# Designing a minibinder against a wheat pentacotripeptide-repeat region

A phenylalanine on one of the target's helices offers its ring to side chains from three different binder helices. It belongs to a largely hydrophobic surface on the pentacotripeptide-repeat region of a PRORP domain-containing protein from wheat, Triticum aestivum. The binder is a helical miniprotein of 83 residues. Every structure and outcome described here is computed, and none has been measured.

Target sequence: MVSYSILLHRYATEGCFADMINLFNFMASNGITPNRQIFNILVDAYTKRGMVDEAMLIFTEMQGQGVSPDVVPYAIVIAAFCRTGRMDDAMDKVNQMIGKGVQSNTVVYHFLIQGFCTHGDLGKVKELVFEMTNKGIPPPNFVFFSSIISSL

Starting binder sequence: GDEDDDDDDEDDDEDEEEKARLARRMVRRLRRRFKRRGISPERFEEIKEIFRLFLPLYPDTAENRVIRRAIYSALRMIEELMQ

In silico complex, binder last:
């Protein structure tokens, strides 16, 4: 198990995407269940290549194998949807995260607010700001604030 | 060699001044962008509302003074451009 995690991480960081996929498929064929770290590596690698729909399939398999996603893979996929303008998909994933009891954070709200500001959806911006306040989630710091303003 | 202590600095107050400088630069860059793009009055109203939505997130405390001043400066700048 440890050597698979190390090798997958190495393939992901070196950009050896095909080798990473082959190793993942090899693990599945041999009944080796990836842990949370391995799934997070795969989700990140797929999204970095613009393969967001494939990353979603990995996310679904993670859940189907009983490996609960934390906020990290949710944030990765949500950010990828926001960057590509797929805001409905981003919100669906947010609702799924909340429905699974995974708490959102300032980073997730940053990407959502920035995306909706770019598209001029003030209703969604209002909802997100209200949610942050009600959930006690810290507001964007100055760096994130600057990034949102630059998107306008 | 050199015995300079790179970690011995008093940057807390300097960090706030640097934020203030960055905030003023940010508002100036935004003004230039809005002038270049020819923003519609309707879009200006939307952007003003976004700034007003952010204000309650940053209570009037010393920690938030830079961000709050930046928001007010941006709102004032937009009002000037709409005239």
């Amino acid at each position: 198990m440890v050597s698979y995690s190390i090798l997958l991480h190495r393939y992901a960081t070196e950009g050896c995407f095909a080798d990473m996929i082959n190793l993942f498929n090899f693990m599945a064929s041999n009944g080796i269940t990836p842990n949370r770290q391995i799934f997070n590596i795969l989700v990140d690698a797929y999204t970095k290549r613009g393969m967001v729909d494939e990353a979603m399939l990995i996310f679904t398999e993670m859940q189907g194998q009983g490996v609960s996603p934390d906020v990290v893979p949710y944030a990765i996929v949500i950010a990828a949807f926001c960057r590509t303008g797929r805001m409905d998909d981003a919100m669906d994933k947010v609702n799924q995260m909340i429905g699974k009891g995974v708490q959102s954070n300032t980073v997730v709200y940053h990407f959502l607010i920035q995306g909706f500001c770019t598209h001029g959806d003030l209703g969604k911006v209002k909802e997100l700001v209200f949610e942050m306040t009600n959930k006690g989630i810290p507001p964007p710091n100055f760096v994130f604030f600057s990034s949102i303003i630059s998107s306008l | 060699g050199d015995e300079d202590d790179d970690d011995d600095d008093e940057d807390d107050d300097e960090d706030e001044e640097e934020k203030a400088r960055l905030a003023r630069r940010m508002v100036r860059r935004l003004r230039r962008r809005f002038k270049r793009r020819g923003i519609s009055p309707e879009r200006f109203e939307e952007i003003k509302e976004i700034f007003r939505l952010f204000l309650p997130l940053y209570p009037d405390t010393a920690e938030n003074r830079v961000i709050r001043r930046a928001i007010y400066s941006a709102l004032r700048m937009i009002e000037e451009l709409m005239q």

That phenylalanine is the target's F145, and F142, I149 and L152 extend the nonpolar surface around it. A neighbouring target helix presents L122, V125, K126 and V129 to the binder's second helix. Residues numbered above 100 always belong to the target. Each variant is made from, and compared with, the best design so far, called the template.

## F51H

F51H scores far below the template. The binder's F51, in helix 2, lies against the target's I149 and L152, but with histidine there the prediction finds no reliable binding arrangement. Histidine keeps a flat ring while adding nitrogens that need water or hydrogen-bond partners. Two aliphatic side chains can supply neither, which is a likely reason for the loss.

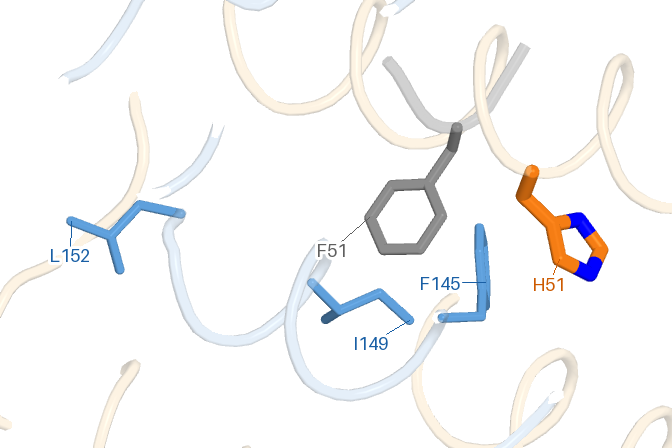
F51H near the target's F145, I149 and L152, with the old side chain in gray, the new one in orange and target residues in blue, as in all the close-ups. The close-ups each come from a single predicted structure, whose polar contacts are dashed; the text goes by what most predictions agree on, which may be fewer bonds.

## A70E

The A70E variant is predicted to bind more weakly. In helix 3, the binder's A70 rests its methyl group on the target's F145, whereas glutamate only grazes F142 and F145. Helix 2 picks up some packing on V129 and M132, but the binder's R43 loses its hydrogen bond to the backbone of the target's C117. A carboxylate is costly to strip of water, and probably suits this aromatic patch poorly.

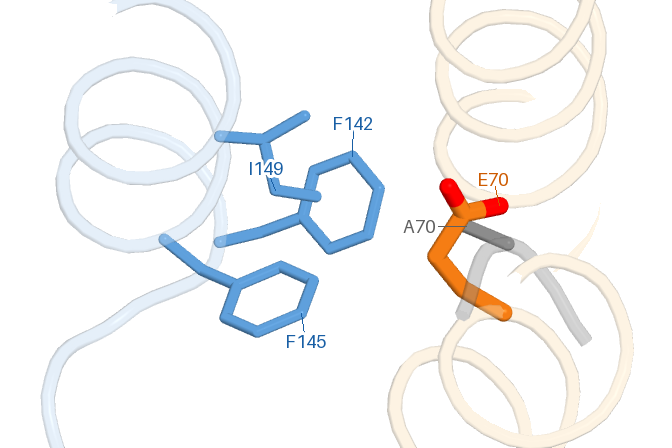
A70E beside the target's F142, F145 and I149.

## I50F

With I50F, the prediction is essentially unchanged. The binder's I50, in helix 2, touches the target's C117 and L122. Phenylalanine keeps these partners and also reaches V125, I148, I149 and L152, while the binder's F54 loses contact with I148. The larger ring may partly be taking over space that its neighbour already filled. Touching more of the target does not in itself improve a design, and I50 stays.

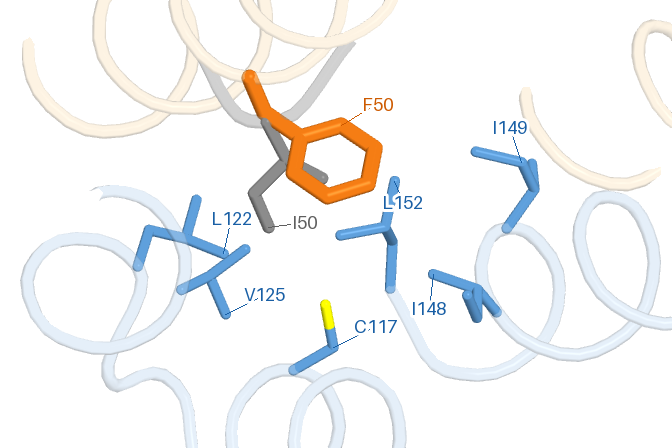
I50F among the target's C117, L122, V125, I148, I149 and L152.

## F51N

F51N comes out behind in the prediction. Where the binder's phenylalanine covered the target's I149 and L152, the short, polar asparagine hardly reaches I149. The binder also loses the R43 hydrogen bond to C117 and the packing of Y58 on P140. Together with the histidine result, this suggests that position 51 needs a large nonpolar side chain, although the contacts do not explain why histidine fares worse than asparagine.

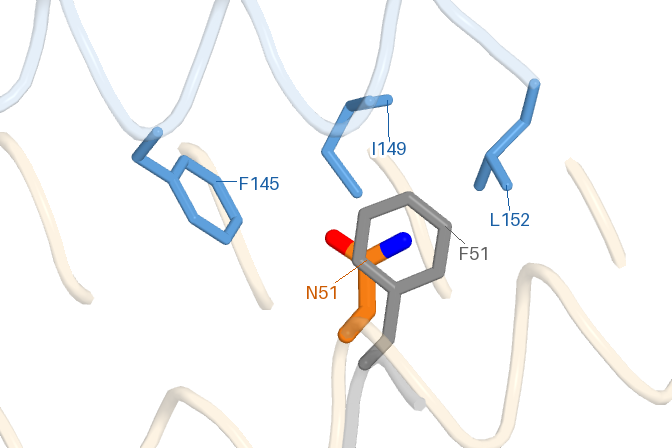
F51N with the target's F145, I149 and L152.

## L57V

L57V is predicted to be tolerated, with no clear gain. Valine, late in the binder's helix 2, keeps leucine's contact with the target's V129 and adds P139, so a smaller hydrophobic side chain appears sufficient. The R43 hydrogen bond to C117 disappears here too, at no evident cost, which makes it a doubtful explanation for the earlier losses. The template keeps L57.

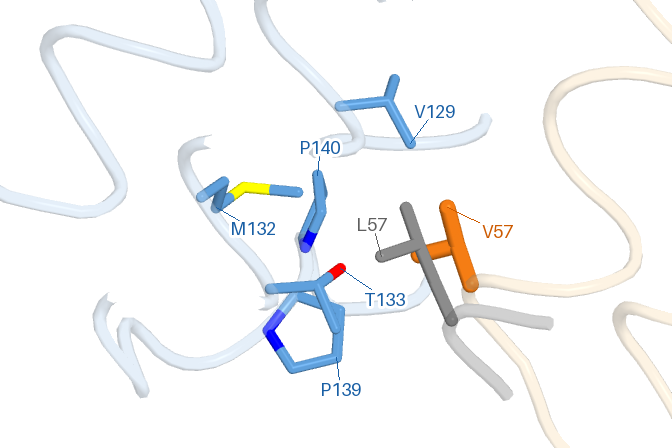
L57V near the target's V129, M132, T133, P139 and P140.

## L53V

The L53V variant scores level with the template. In helix 2, the binder's L53 lies against the target's V125 and K126. Valine retains K126 and exchanges V125 for V129, and the R43 hydrogen bond is again absent. Leucine's full length seems unnecessary here, but without an advantage the substitution is not carried forward.

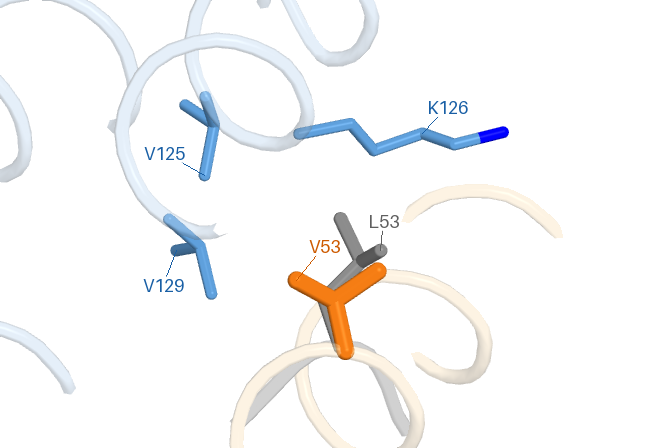
L53V facing the target's V125, K126 and V129.

## R43L+E46M+I67V

Together, R43L+E46M+I67V are predicted to be damaging. In the binder's helix 2, L43 cannot make arginine's hydrogen bond to the target's C117 and only brushes L152, while M46 lies on L122 as glutamate did. In helix 3, V67 keeps F142 but no longer reaches F145.

The binder gains packing from F54 on F144 and from A70 on F142. However, I71 leaves F145, F51 leaves L152, and R33 loses its hydrogen bond to the S150 backbone. Thinner coverage of the target's central phenylalanine may contribute, but no single substitution can be blamed.

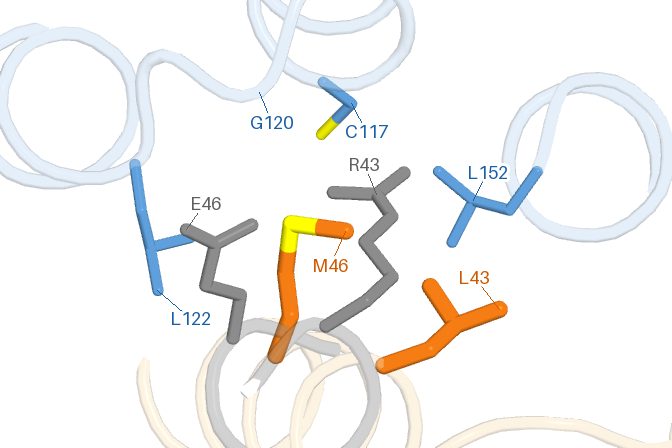
E46M and R43L near the target's C117, G120, L122 and L152.

## M26L

M26L is predicted to bind more tightly, and it becomes the template. The binder's M26, in helix 1, contacts the target's F145, S146 and I149, and leucine retains only S146 and I149. The contacts therefore do not explain the gain. One possibility is that leucine, which favors helices and has fewer rotatable bonds than methionine, gives up less freedom on settling against this surface.

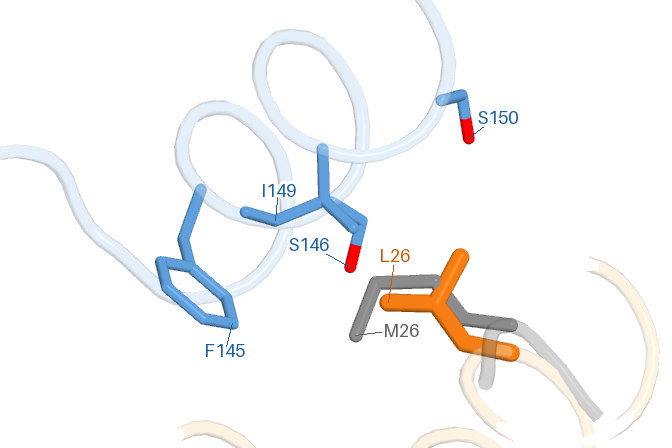
M26L alongside the target's F145, S146, I149 and S150.

## E45R+L57Y+Y58I

The combination E45R+L57Y+Y58I scores below the new template. Binder position 45 has no lasting contact with the target as either residue. At 57, tyrosine keeps the target's V129 and reaches T133, but gives up M132 and P139.

The greatest change in contacts is in the loop after helix 2. There the binder's Y58 lies against the target's P139, P140 and F145 and hydrogen-bonds to the P140 backbone, and isoleucine maintains none of this. Losing that tyrosine is a plausible cause, though this variant cannot separate it from the other substitutions.

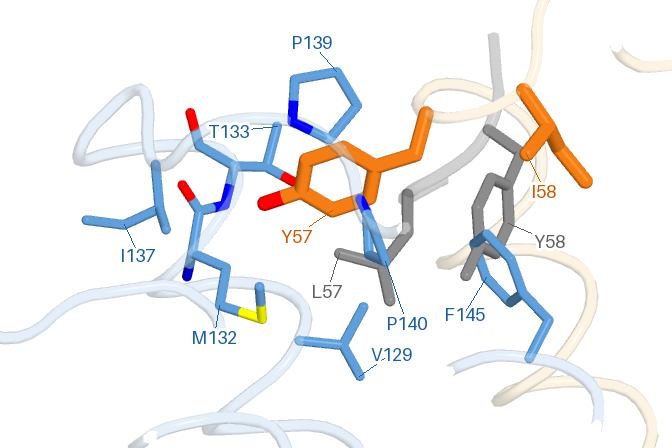
L57Y and Y58I with the target's V129, M132, T133, I137, P139, P140 and F145.

## E46L

On its own, E46L falls far behind in the prediction. Leucine against the target's L122 looks like a good chemical match, and it does pack there, as the binder's glutamate did. Elsewhere, F51 loses L152 and Y58 loses its packing on P140, while L26, I47 and F54 gain contacts with F142, L152 and V129, respectively.

These rearrangements do not readily account for so large a drop. Glutamate may suit a partly exposed position, using its methylene groups for packing while its charge stays in water. That would also fit the poorer result of the variant containing E46M.

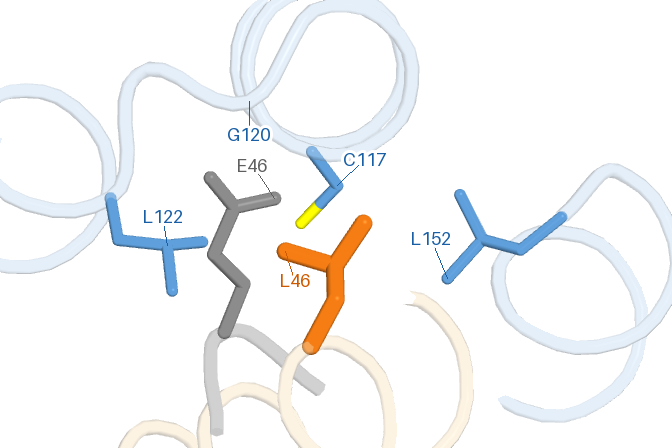
E46L near the target's C117, G120, L122 and L152.

## K19E+L22Q+I50V

K19E+L22Q+I50V comes out ahead in the prediction, and all three substitutions enter the template. In the binder's helix 1, E19 drops lysine's contact with the target's F142, while Q22 lies on that ring as leucine did. In helix 2, V50 touches V125 in place of C117 and L122.

Around them, the binder's R37 gains a hydrogen bond to the L152 backbone, R43 packs against L122, and L26 reaches F145. Contacts from A23 to F142, E49 to L122 and L53 to V125 are lost. The helices may be seated a little better, but the credit belongs to the set as a whole.

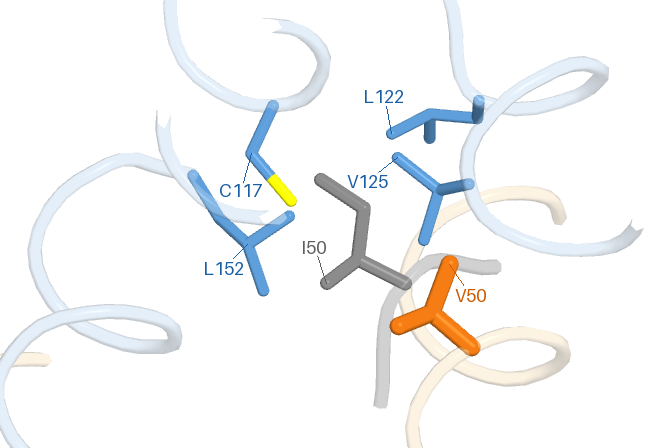
I50V with the target's C117, L122, V125 and L152.

## Y58E

Y58E is predicted to weaken binding. Glutamate in the binder's loop keeps neither tyrosine's packing on the target's P139, P140 and F145 nor its backbone hydrogen bond. The neighbouring L57 also lets go of T133 and P139, and L26 leaves F145. New contacts, including F54 with P140 and E63 with N141, evidently do not compensate. Proline rings pack well against aromatic faces, and a flexible, charged side chain is probably a poor replacement.

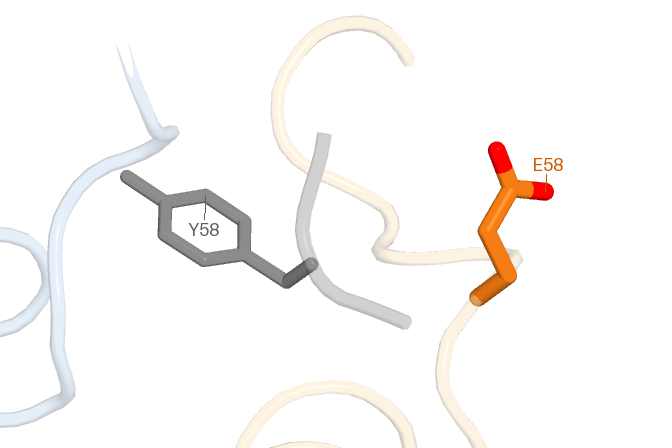
Y58E, with the old binder laid onto the new pose and no target residue close enough to be drawn.

## G1S+E16D+Y58I

The variant G1S+E16D+Y58I also scores below the template. Binder positions 1 and 16, at the N-terminus and in helix 1, make no persistent contact with the target before or after. I58 touches the target's P140 but lacks the hydrogen bond and the contacts with P139 and F145. The binder's F54 moves from F145 to F144, and L57 loses P139. Position 58 is the likeliest cause, although the other substitutions could affect the binder's own structure.

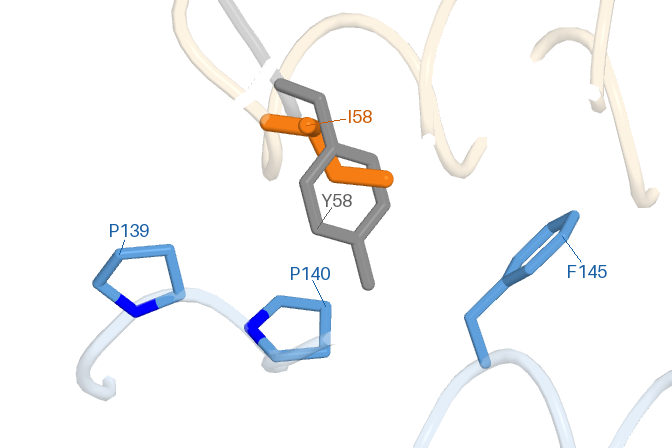
Y58I beside the target's P139, P140 and F145, in the variant that also carries G1S+E16D.

## Y58I

By itself, Y58I is predicted to be damaging. Isoleucine holds no stable contact with the target, and the binder's L57 and V66 lose P139 and F142, respectively, although A23 regains F142. This variant isolates a substitution shared by two earlier combinations and shows that it is enough to lower the prediction. Hydrophobicity alone does not seem to serve here. Tyrosine's reach, flat ring and hydrogen bonding probably work together.

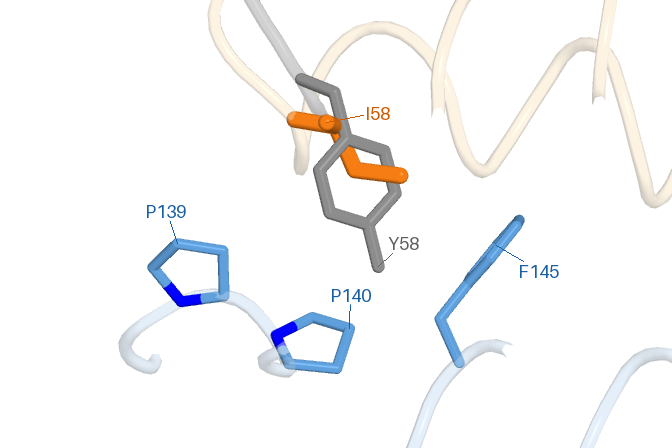
Y58I as a single substitution, with the target's P139, P140 and F145.

## E18R

E18R makes no appreciable difference to the prediction. Neither side chain at this position in the binder's helix 1 engages the target, and the only contact gained is between the binder's F54 and the target's P140. Reversing a charge away from the interface appears to matter little here, and E18 remains.

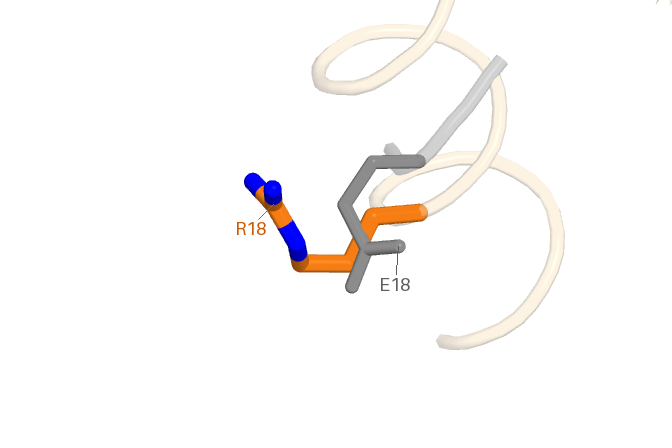
E18R, with no target residue close enough to be drawn.

## L30K

L30K is predicted to bind much more weakly. The binder's L30, in helix 1, packs against the target's I149, which lysine scarcely touches, and the binder shifts on the target. Q22 comes away from F142, and L26 from F145 and S146, while R37 and I39 make new contacts around S151 and L152. The likely explanation is that a charged group is unwelcome on I149, so helix 1 moves and loses much of its packing.

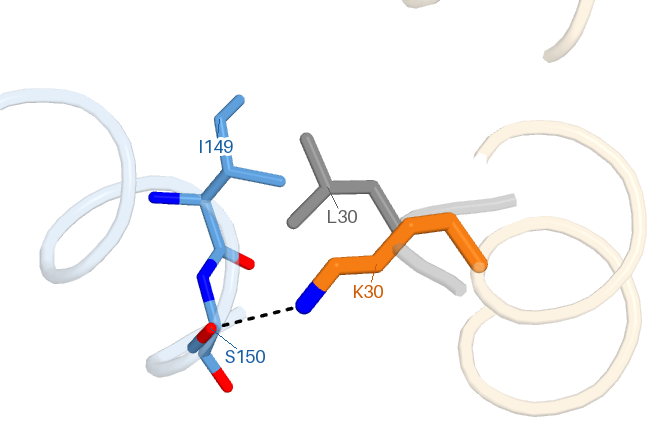
L30K near the target's I149 and S150, with the old binder laid onto the new pose.

## D8N+R37E+A74L

With D8N+R37E+A74L, the design scores about the same as the template, which is kept. Binder position 8 stays clear of the target. E37, in helix 1, loses arginine's hydrogen bond to the backbone of the target's L152, and L74, in helix 3, makes only a glancing contact with I149, which alanine did not reach. The R37 hydrogen bond seems dispensable, unless the accompanying substitutions offset its loss.

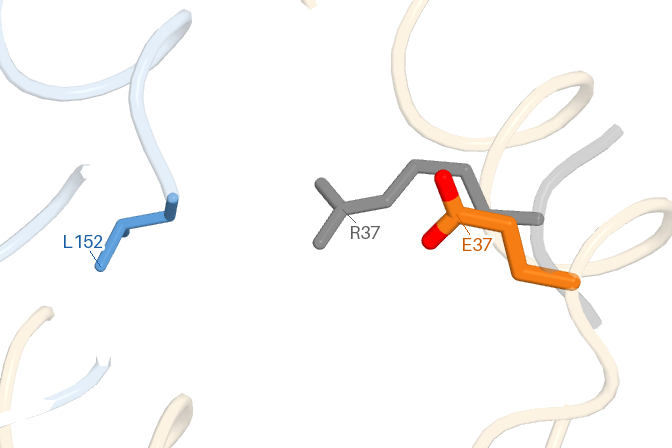
R37E next to the target's L152.

## L53A

L53A is predicted to be advantageous and is carried forward. In this template, the binder's L53 contacts the target's K126 and V129, and alanine keeps only V129. Elsewhere, E19 and A23 gain F142 and F34 gains L152, while L26 loses F145 and L57 loses P139.

Alanine strongly favors helices, and its small size may let helix 2 settle more comfortably. Valine was neutral here in an earlier template, perhaps because its branched side chain is bulkier and less suited to a helix.

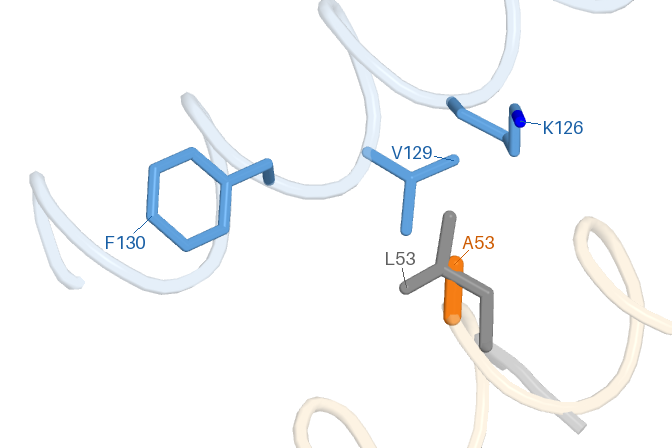
L53A facing the target's K126, V129 and F130.

## The final design

The best design carries K19E+L22Q+M26L+I50V+L53A. It scores far above the starting binder, and its interface is predicted with confidence.

Final binder sequence: GDEDDDDDDEDDDEDEEEEARQARRLVRRLRRRFKRRGISPERFEEIKEVFRAFLPLYPDTAENRVIRRAIYSALRMIEELMQ

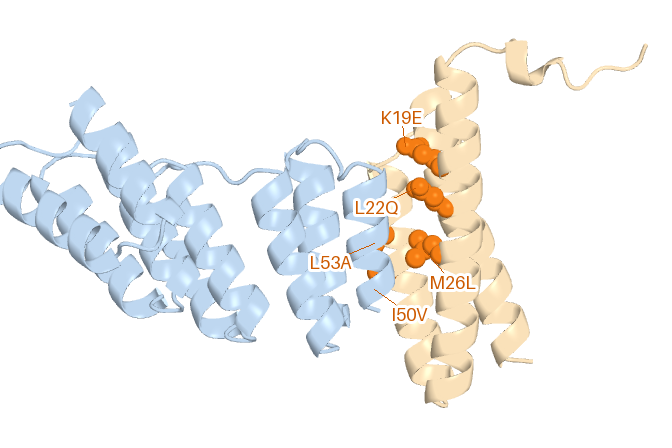
The final complex, with the target in pale blue, the binder in pale orange and the side chains that differ from the start as orange spheres.

## What this target wants from a binder

The predictions favor nonpolar coverage of the target's I149 and L152, with leucine at binder positions 26 and 30 and phenylalanine at 51. They also favor tyrosine at 58, which lies against the target's P139, P140 and F145 and hydrogen-bonds to the P140 backbone. The binder's F54, I67 and I71 complete the modelled packing around F145, though none was substituted alone.

Along the target's L122 to V129 surface, modest side chains appear sufficient. Alanine is favored at binder position 53, valine at 50 belongs to a favorable combination, and leucine or valine serves at 57. Glutamate is preferred at 46. Around the edge, the final model has a salt bridge from the binder's E49 to K126 and hydrogen bonds from R33, R37 and R43 to the target's backbone, whose individual value is less certain.

The predictions argue against polar or charged replacements at binder positions 30, 51 and 70, against exchanging Y58 for isoleucine or glutamate, and against making position 46 hydrophobic. Added bulk brings no predicted reward merely for reaching more of the target.